# Recognition of a helical surface on YfcL by a nanobody

The site on YfcL, a protein from Moritella, posed a mixed chemical problem. Its helices displayed carboxylates and other polar groups, which are costly to strip of water, beside nonpolar side chains that gain from burial. A 120-residue nanobody had to accommodate both. All structures and binding outcomes described here were computed, and none came from an assay.

Target sequence: MSKATYQSKLMEKLDGFVEQGTSDQLFAAEYLHSHVIFATAKCENIGKIYPHDIKFQVVHSLRDALVANELTPRKQELVLSMWDAINNH

Starting nanobody: ELQLVESGGGLVQAGGSLTVSCAASGRTFRTRYMGWSRQAPGKERELVAGINRLDYTLYADTVKGRFTISRDNAKNTLYLQMNSLKPEDTAMYYCAAVVYLGHGVYETYWGQGTQVTVSG

Numbering ran sequentially along each chain, without an antibody scheme. Each variant was made from, and compared with, the best design so far, called the parent sequence.

## Asparagine 52 to tryptophan, leucine 54 to tyrosine, valine 98 to threonine

With these mutations, the predicted hold on the target loosened. In the parent, Asn52 of CDR2 hydrogen-bonded to the target's Ser34 and Glu30 backbone. Tryptophan may have been too bulky there, but the variant could not be placed reliably, leaving the cause open.

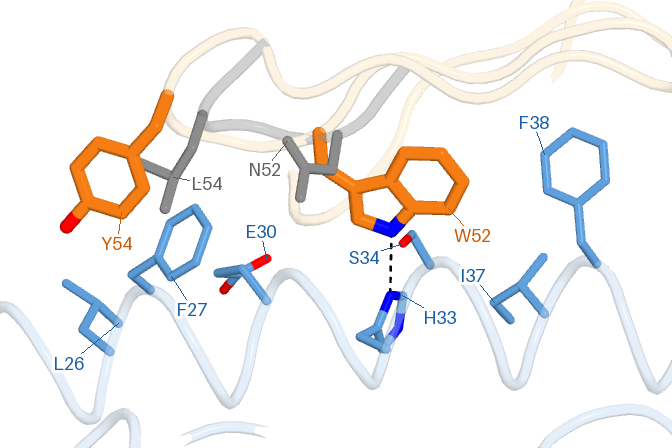
Asparagine 52 to tryptophan and leucine 54 to tyrosine near target Phe27, Glu30 and Ser34, with old side chains gray, new ones orange and target residues blue. Only one of the repeated predictions is pictured each time, with dashes for its possible hydrogen bonds; some don't hold up in repeat predictions, and the text doesn't count them.

## Arginine 32 to glutamine, arginine 53 to leucine, leucine 58 to tyrosine

This variant was predicted to be an inferior binder. It removed the charges through which Arg32 and Arg53 had paired with target Asp15 and Glu30, respectively, a plausible cost, although no dependable structure emerged.

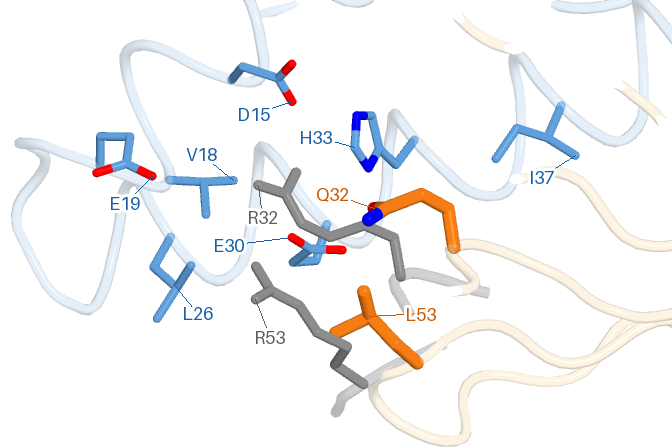
Arginine 32 to glutamine and arginine 53 to leucine near target Asp15 and Glu30.

## Asparagine 52 to histidine, glycine 104 to lysine

Relative to the parent sequence, this pair weakened the computed association. Histidine may not have reproduced the hydrogen bonds of Asn52, while Gly104 had only grazed target Glu12. The binding geometry remained uncertain.

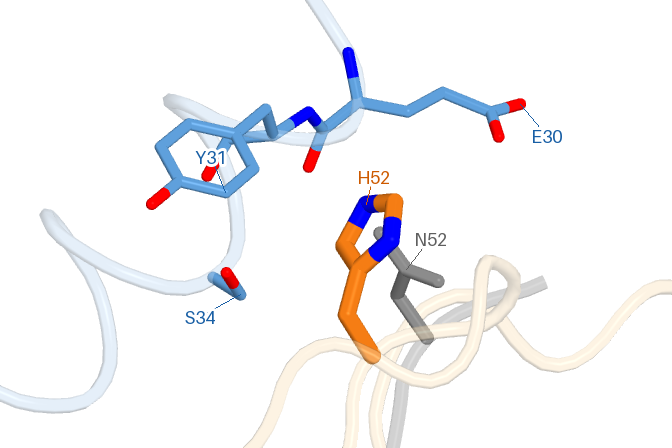
Asparagine 52 to histidine near target Glu30 and Ser34.

## Tyrosine 100 to glutamine

With this mutation, the predicted hold tightened greatly. The tyrosine in CDR3 had rested against target Asp15, whereas glutamine hydrogen-bonded to it, and an amide probably suited the carboxylate better than a ring did. The binder's His103 also settled against target Glu12 and Asp15, bonding to the Glu12 backbone. This variant became the parent sequence.

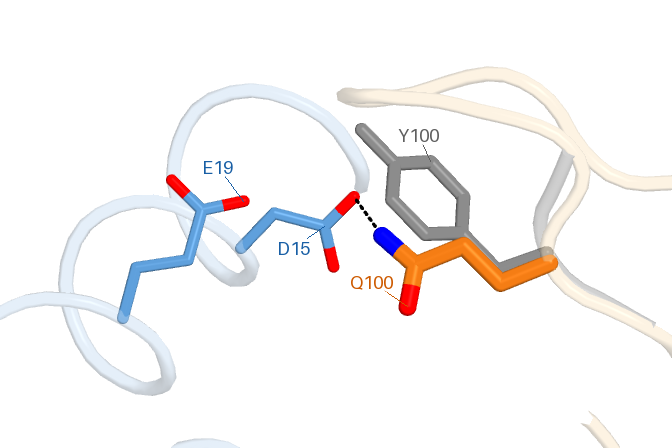
Tyrosine 100 to glutamine near target Asp15 and Glu19.

## Arginine 53 to tryptophan, tyrosine 56 to leucine, glycine 104 to histidine

In predicted binding, this variant was far inferior. Tyr56 had hydrogen-bonded to target Tyr31, His35 and Glu70, which a leucine side chain could not do, and tryptophan lacked the charge of Arg53. Without a trustworthy model, the effects could not be separated.

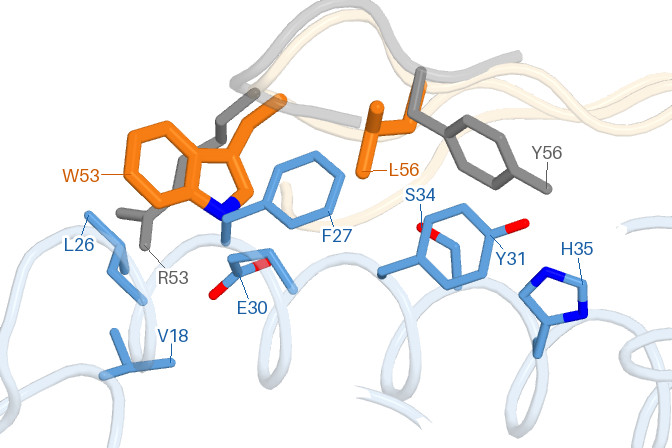
Tyrosine 56 to leucine and arginine 53 to tryptophan near target Glu30, Tyr31 and His35.

## Arginine 32 to threonine, arginine 53 to glutamine, tyrosine 56 to phenylalanine

These mutations weakened the modelled association. The arginines' salt bridges to target Asp15 and Glu30 disappeared, as did the tyrosine's hydrogen bonds. A new bridge from binder Arg30 to target Glu30 apparently fell short of compensating.

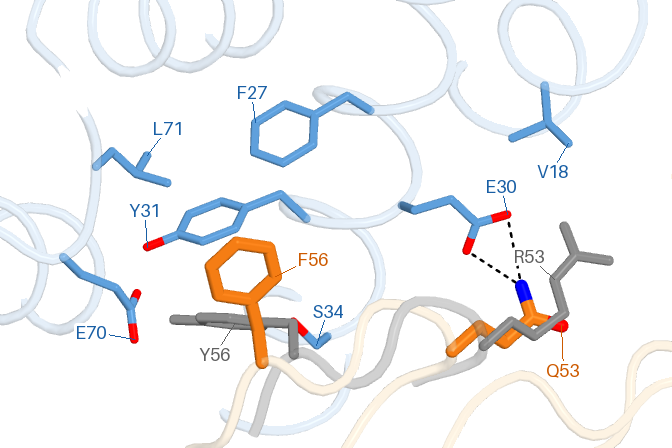
Tyrosine 56 to phenylalanine and arginine 53 to glutamine near target Glu30, Tyr31 and Glu70.

## Leucine 58 to serine, glutamine 100 to lysine

With this pair, the predicted hold loosened. Lys100 formed salt bridges with target Asp15 and Glu19, but Ser58 gave up the leucine's contacts with target Ser34 and His35, and binder Tyr56 lost hydrogen bonds. The losses in CDR2 may have outweighed the added charge pairing.

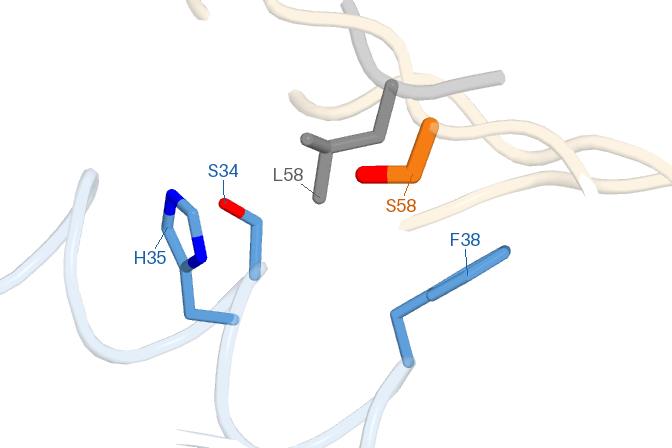
Leucine 58 to serine near target Ser34, His35 and Phe38.

## Tyrosine 33 to leucine, histidine 103 to leucine, glycine 104 to asparagine

The expected binding was about on par with the parent sequence, which was retained. Leu33 kept contact with target Ile37. Leu103 lost the histidine's hydrogen bonds to target Glu12 and Glu19, while Asn104 came to lie against Glu12, perhaps offsetting that loss.

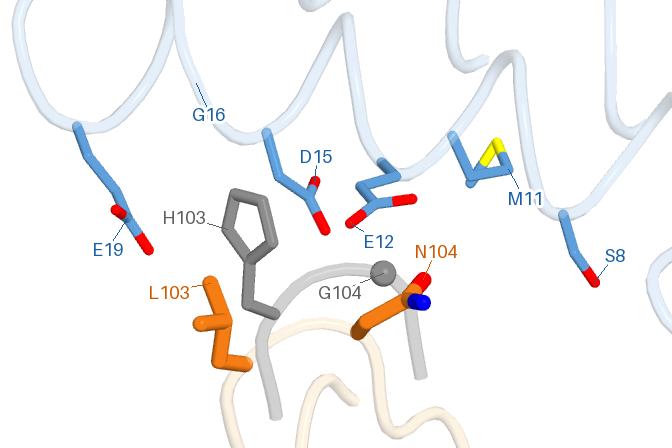
Histidine 103 to leucine and glycine 104 to asparagine near target Glu12, Asp15 and Glu19.

## Tyrosine 59 to arginine, histidine 103 to arginine

Together these mutations strengthened the predicted association, and both were carried forward. Arg103 preserved the contacts with target Glu12 and replaced a hydrogen bond to Glu19 with a salt bridge, while binder Tyr106 gained a hydrogen bond to target His33. Residue 59 only brushed target Phe38 before and after. Added positive charge plausibly suited the acidic surface, although neither mutation was tested alone.

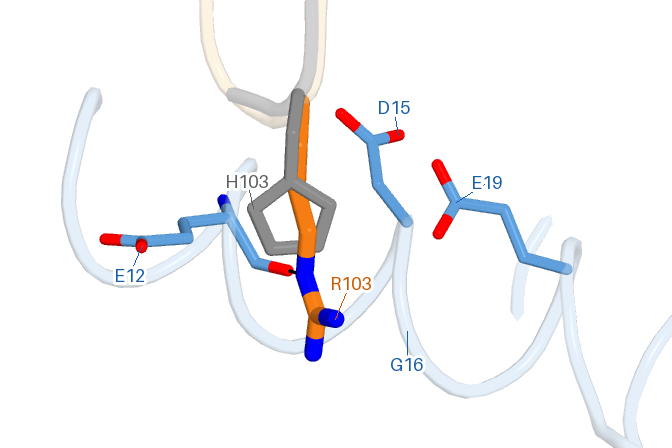
Histidine 103 to arginine near target Glu12 and Glu19.

## Tyrosine 56 to phenylalanine, tyrosine 106 to threonine

With both tyrosines replaced, the computed hold loosened sharply. Tyr106 had lain against target Met11, Asp15 and His33, hydrogen-bonding to the aspartate and histidine, whereas the short threonine made no lasting contact. Phe56 kept some packing but no hydrogen bonds.

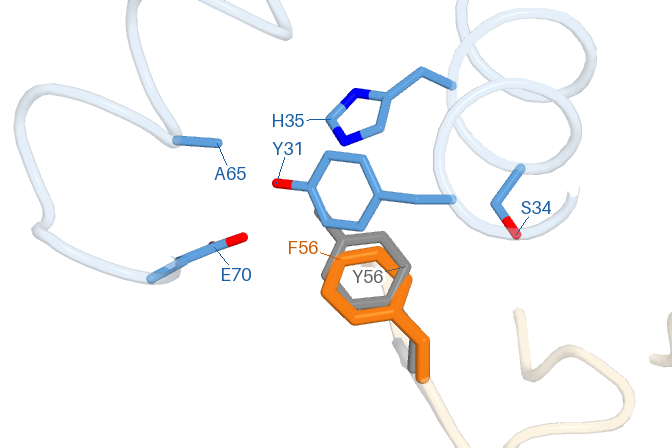
Tyrosine 56 to phenylalanine near target Tyr31, His35 and Glu70.

## Tyrosine 56 to phenylalanine

Alone, this mutation made the predicted binding far inferior. The ring still met target Tyr31 and now touched Phe27, but the hydrogen bonds to Tyr31, His35 and Glu70 were gone, as was a salt bridge from binder Asp61 to target Lys42. Since only a hydroxyl had been removed, that group probably anchored the ring among its polar neighbours.

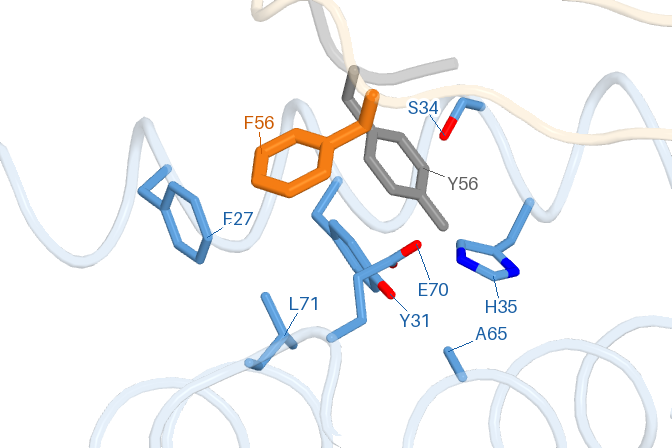
Tyrosine 56 to phenylalanine near target Phe27, Tyr31, His35 and Glu70.

## Asparagine 52 to glutamate, tyrosine 56 to glutamine, leucine 58 to aspartate

These mutations greatly weakened the modelled association. The nanobody shifted on the target, and Gln56 bonded to target Ser34 in place of the tyrosine's partners. Bringing new carboxylates to an acidic surface probably added to the penalty.

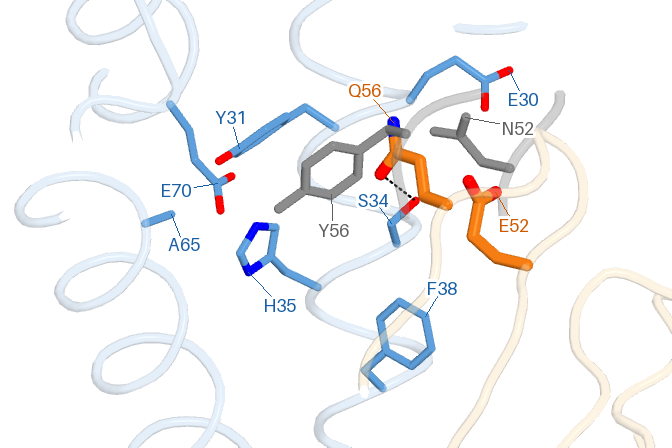
Tyrosine 56 to glutamine and asparagine 52 to glutamate near target Glu30, Ser34 and Phe38.

## Glycine 50 to alanine, tyrosine 106 to isoleucine

With this pair, the expected hold slackened. Ala50 gained packing against target Phe38, but Ile106 reached only target Met11. Losing the tyrosine's polar contacts seemed the likelier cause, even though binder Arg32 and Tyr33 formed new hydrogen bonds to target His33.

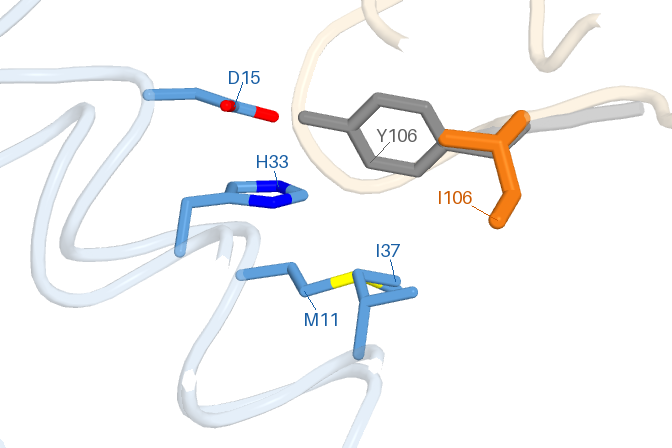
Tyrosine 106 to isoleucine near target Met11, Asp15 and His33.

## Tyrosine 33 to leucine, leucine 58 to tyrosine, arginine 59 to leucine

This variant was predicted to bind less well than its parent. Leu33 made broader contact, but Tyr58 retained only target Phe38, and binder Asn52 lost its bond to the target's Glu30 backbone. The larger ring may have disturbed CDR2, although the charge at position 59 was also lost.

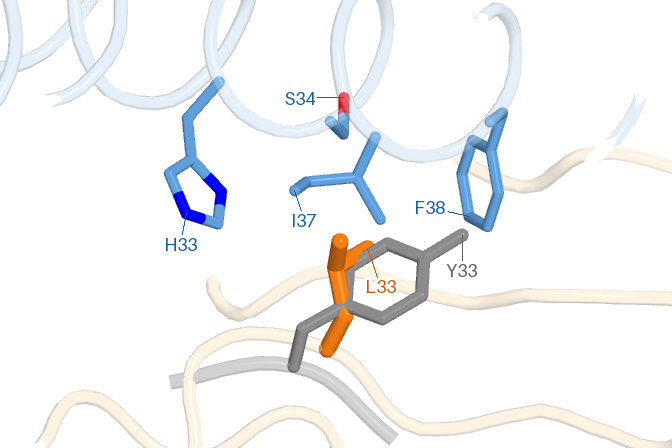
Tyrosine 33 to leucine near target His33, Ser34, Ile37 and Phe38.

## Asparagine 52 to aspartate

This single mutation greatly weakened the computed association. Aspartate kept the hydrogen bond to target Ser34 but lost the one to the Glu30 backbone, and binder Arg53 and Tyr56 gave up some contacts. With shape nearly unchanged, the likely causes were the missing amide donor and a negative charge near target Glu30.

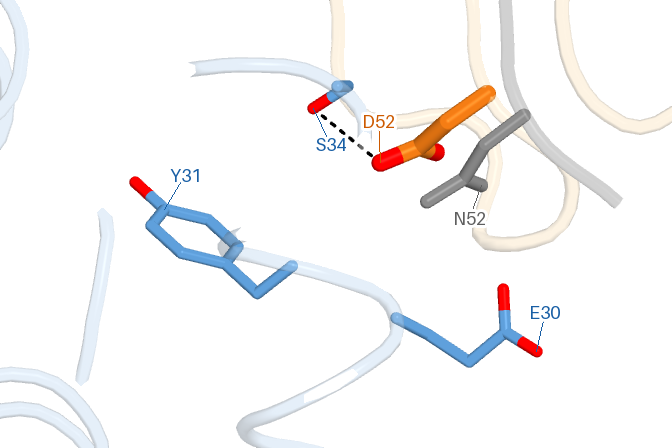
Asparagine 52 to aspartate near target Glu30 and Ser34.

## Glycine 50 to alanine, arginine 103 to aspartate

With these mutations, the predicted hold became far looser. Arg103 had engaged target Glu12 and Glu19, which would be expected to repel aspartate, but the complex was too uncertain to confirm this.

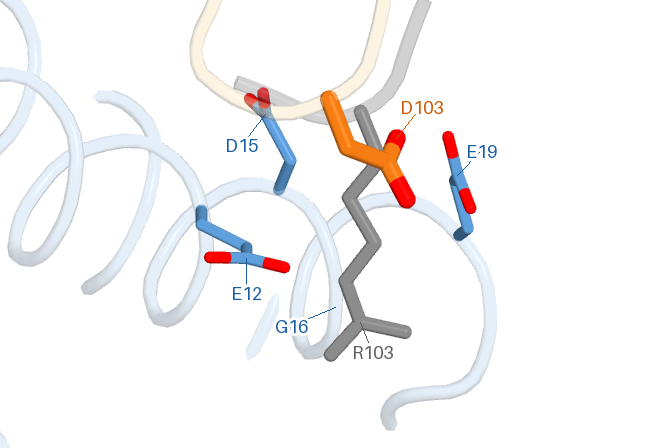
Arginine 103 to aspartate near target Glu12, Asp15 and Glu19.

## Arginine 32 to glutamine

In modelled binding, this variant was far inferior to the parent sequence. Arg32 of CDR1 had formed salt bridges with target Asp15 and Glu30 while leaning on His33. Glutamine merely skimmed Glu30 and His33, suggesting that spanning the carboxylates required charge and reach.

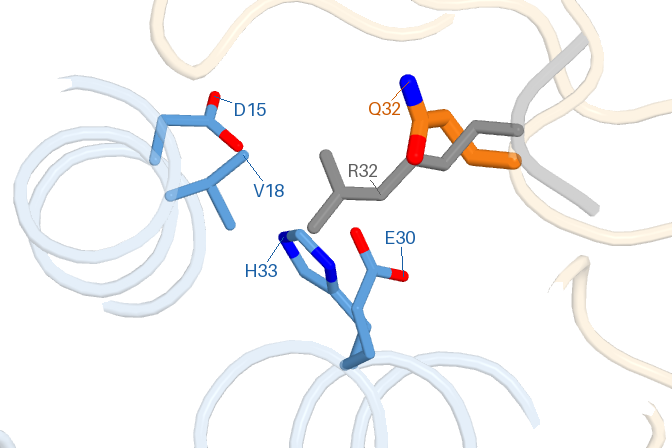
Arginine 32 to glutamine near target Asp15, Glu30 and His33.

## Leucine 58 to glutamine, glycine 102 to serine, arginine 103 to histidine

Relative to the parent sequence, these mutations strengthened the predicted association, and all were kept. Gln58 stayed against target Ser34 and Phe38, Ser102 hardly engaged the target, and His103 lay against target Glu12 and Asp15 while hydrogen-bonding to Glu19. The contacts did not explain the gain, since the salt bridges to target Glu19 and Lys42 were lost, along with hydrogen bonds to target Tyr31 and His33.

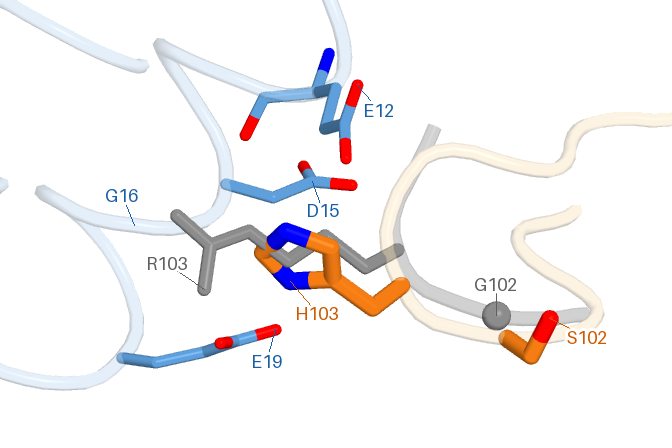
Arginine 103 to histidine and glycine 102 to serine near target Glu12, Asp15 and Glu19.

## The resulting design and the preferences of the site

This last variant was the best overall, with far better predicted binding than the start. It differed by carrying Gln58, Arg59, Gln100 and Ser102.

Final sequence: ELQLVESGGGLVQAGGSLTVSCAASGRTFRTRYMGWSRQAPGKERELVAGINRLDYTQRADTVKGRFTISRDNAKNTLYLQMNSLKPEDTAMYYCAAVVQLSHGVYETYWGQGTQVTVSG

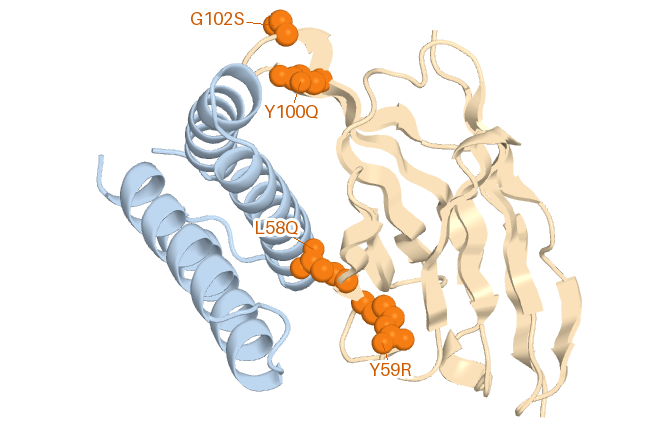
The final complex, with the target pale blue, the binder pale orange and side chains that differ from the start as orange spheres.

The predictions favored a binder that met the target's carboxylates with positive charges and hydrogen-bond donors. Single mutations gave the clearest support for arginine at position 32, a small neutral amide at 52, a hydroxyl-bearing ring at 56 and glutamine over tyrosine at 100. Combined mutations suggested keeping Arg53 and Tyr106 as well. The binder's Tyr33 and Leu47 covered the nonpolar patch of target Ile37, Phe38 and Ala41, although Leu47 was never varied.

Binder position 58 accepted leucine or glutamine, and position 103 histidine or arginine, with leucine tolerated there in one combination. The predictions disfavored variants that placed acidic residues at 52, 58 or 103, put rings at 52 or 58, neutralized Arg32, or stripped the phenolic groups from Tyr56 or Tyr106.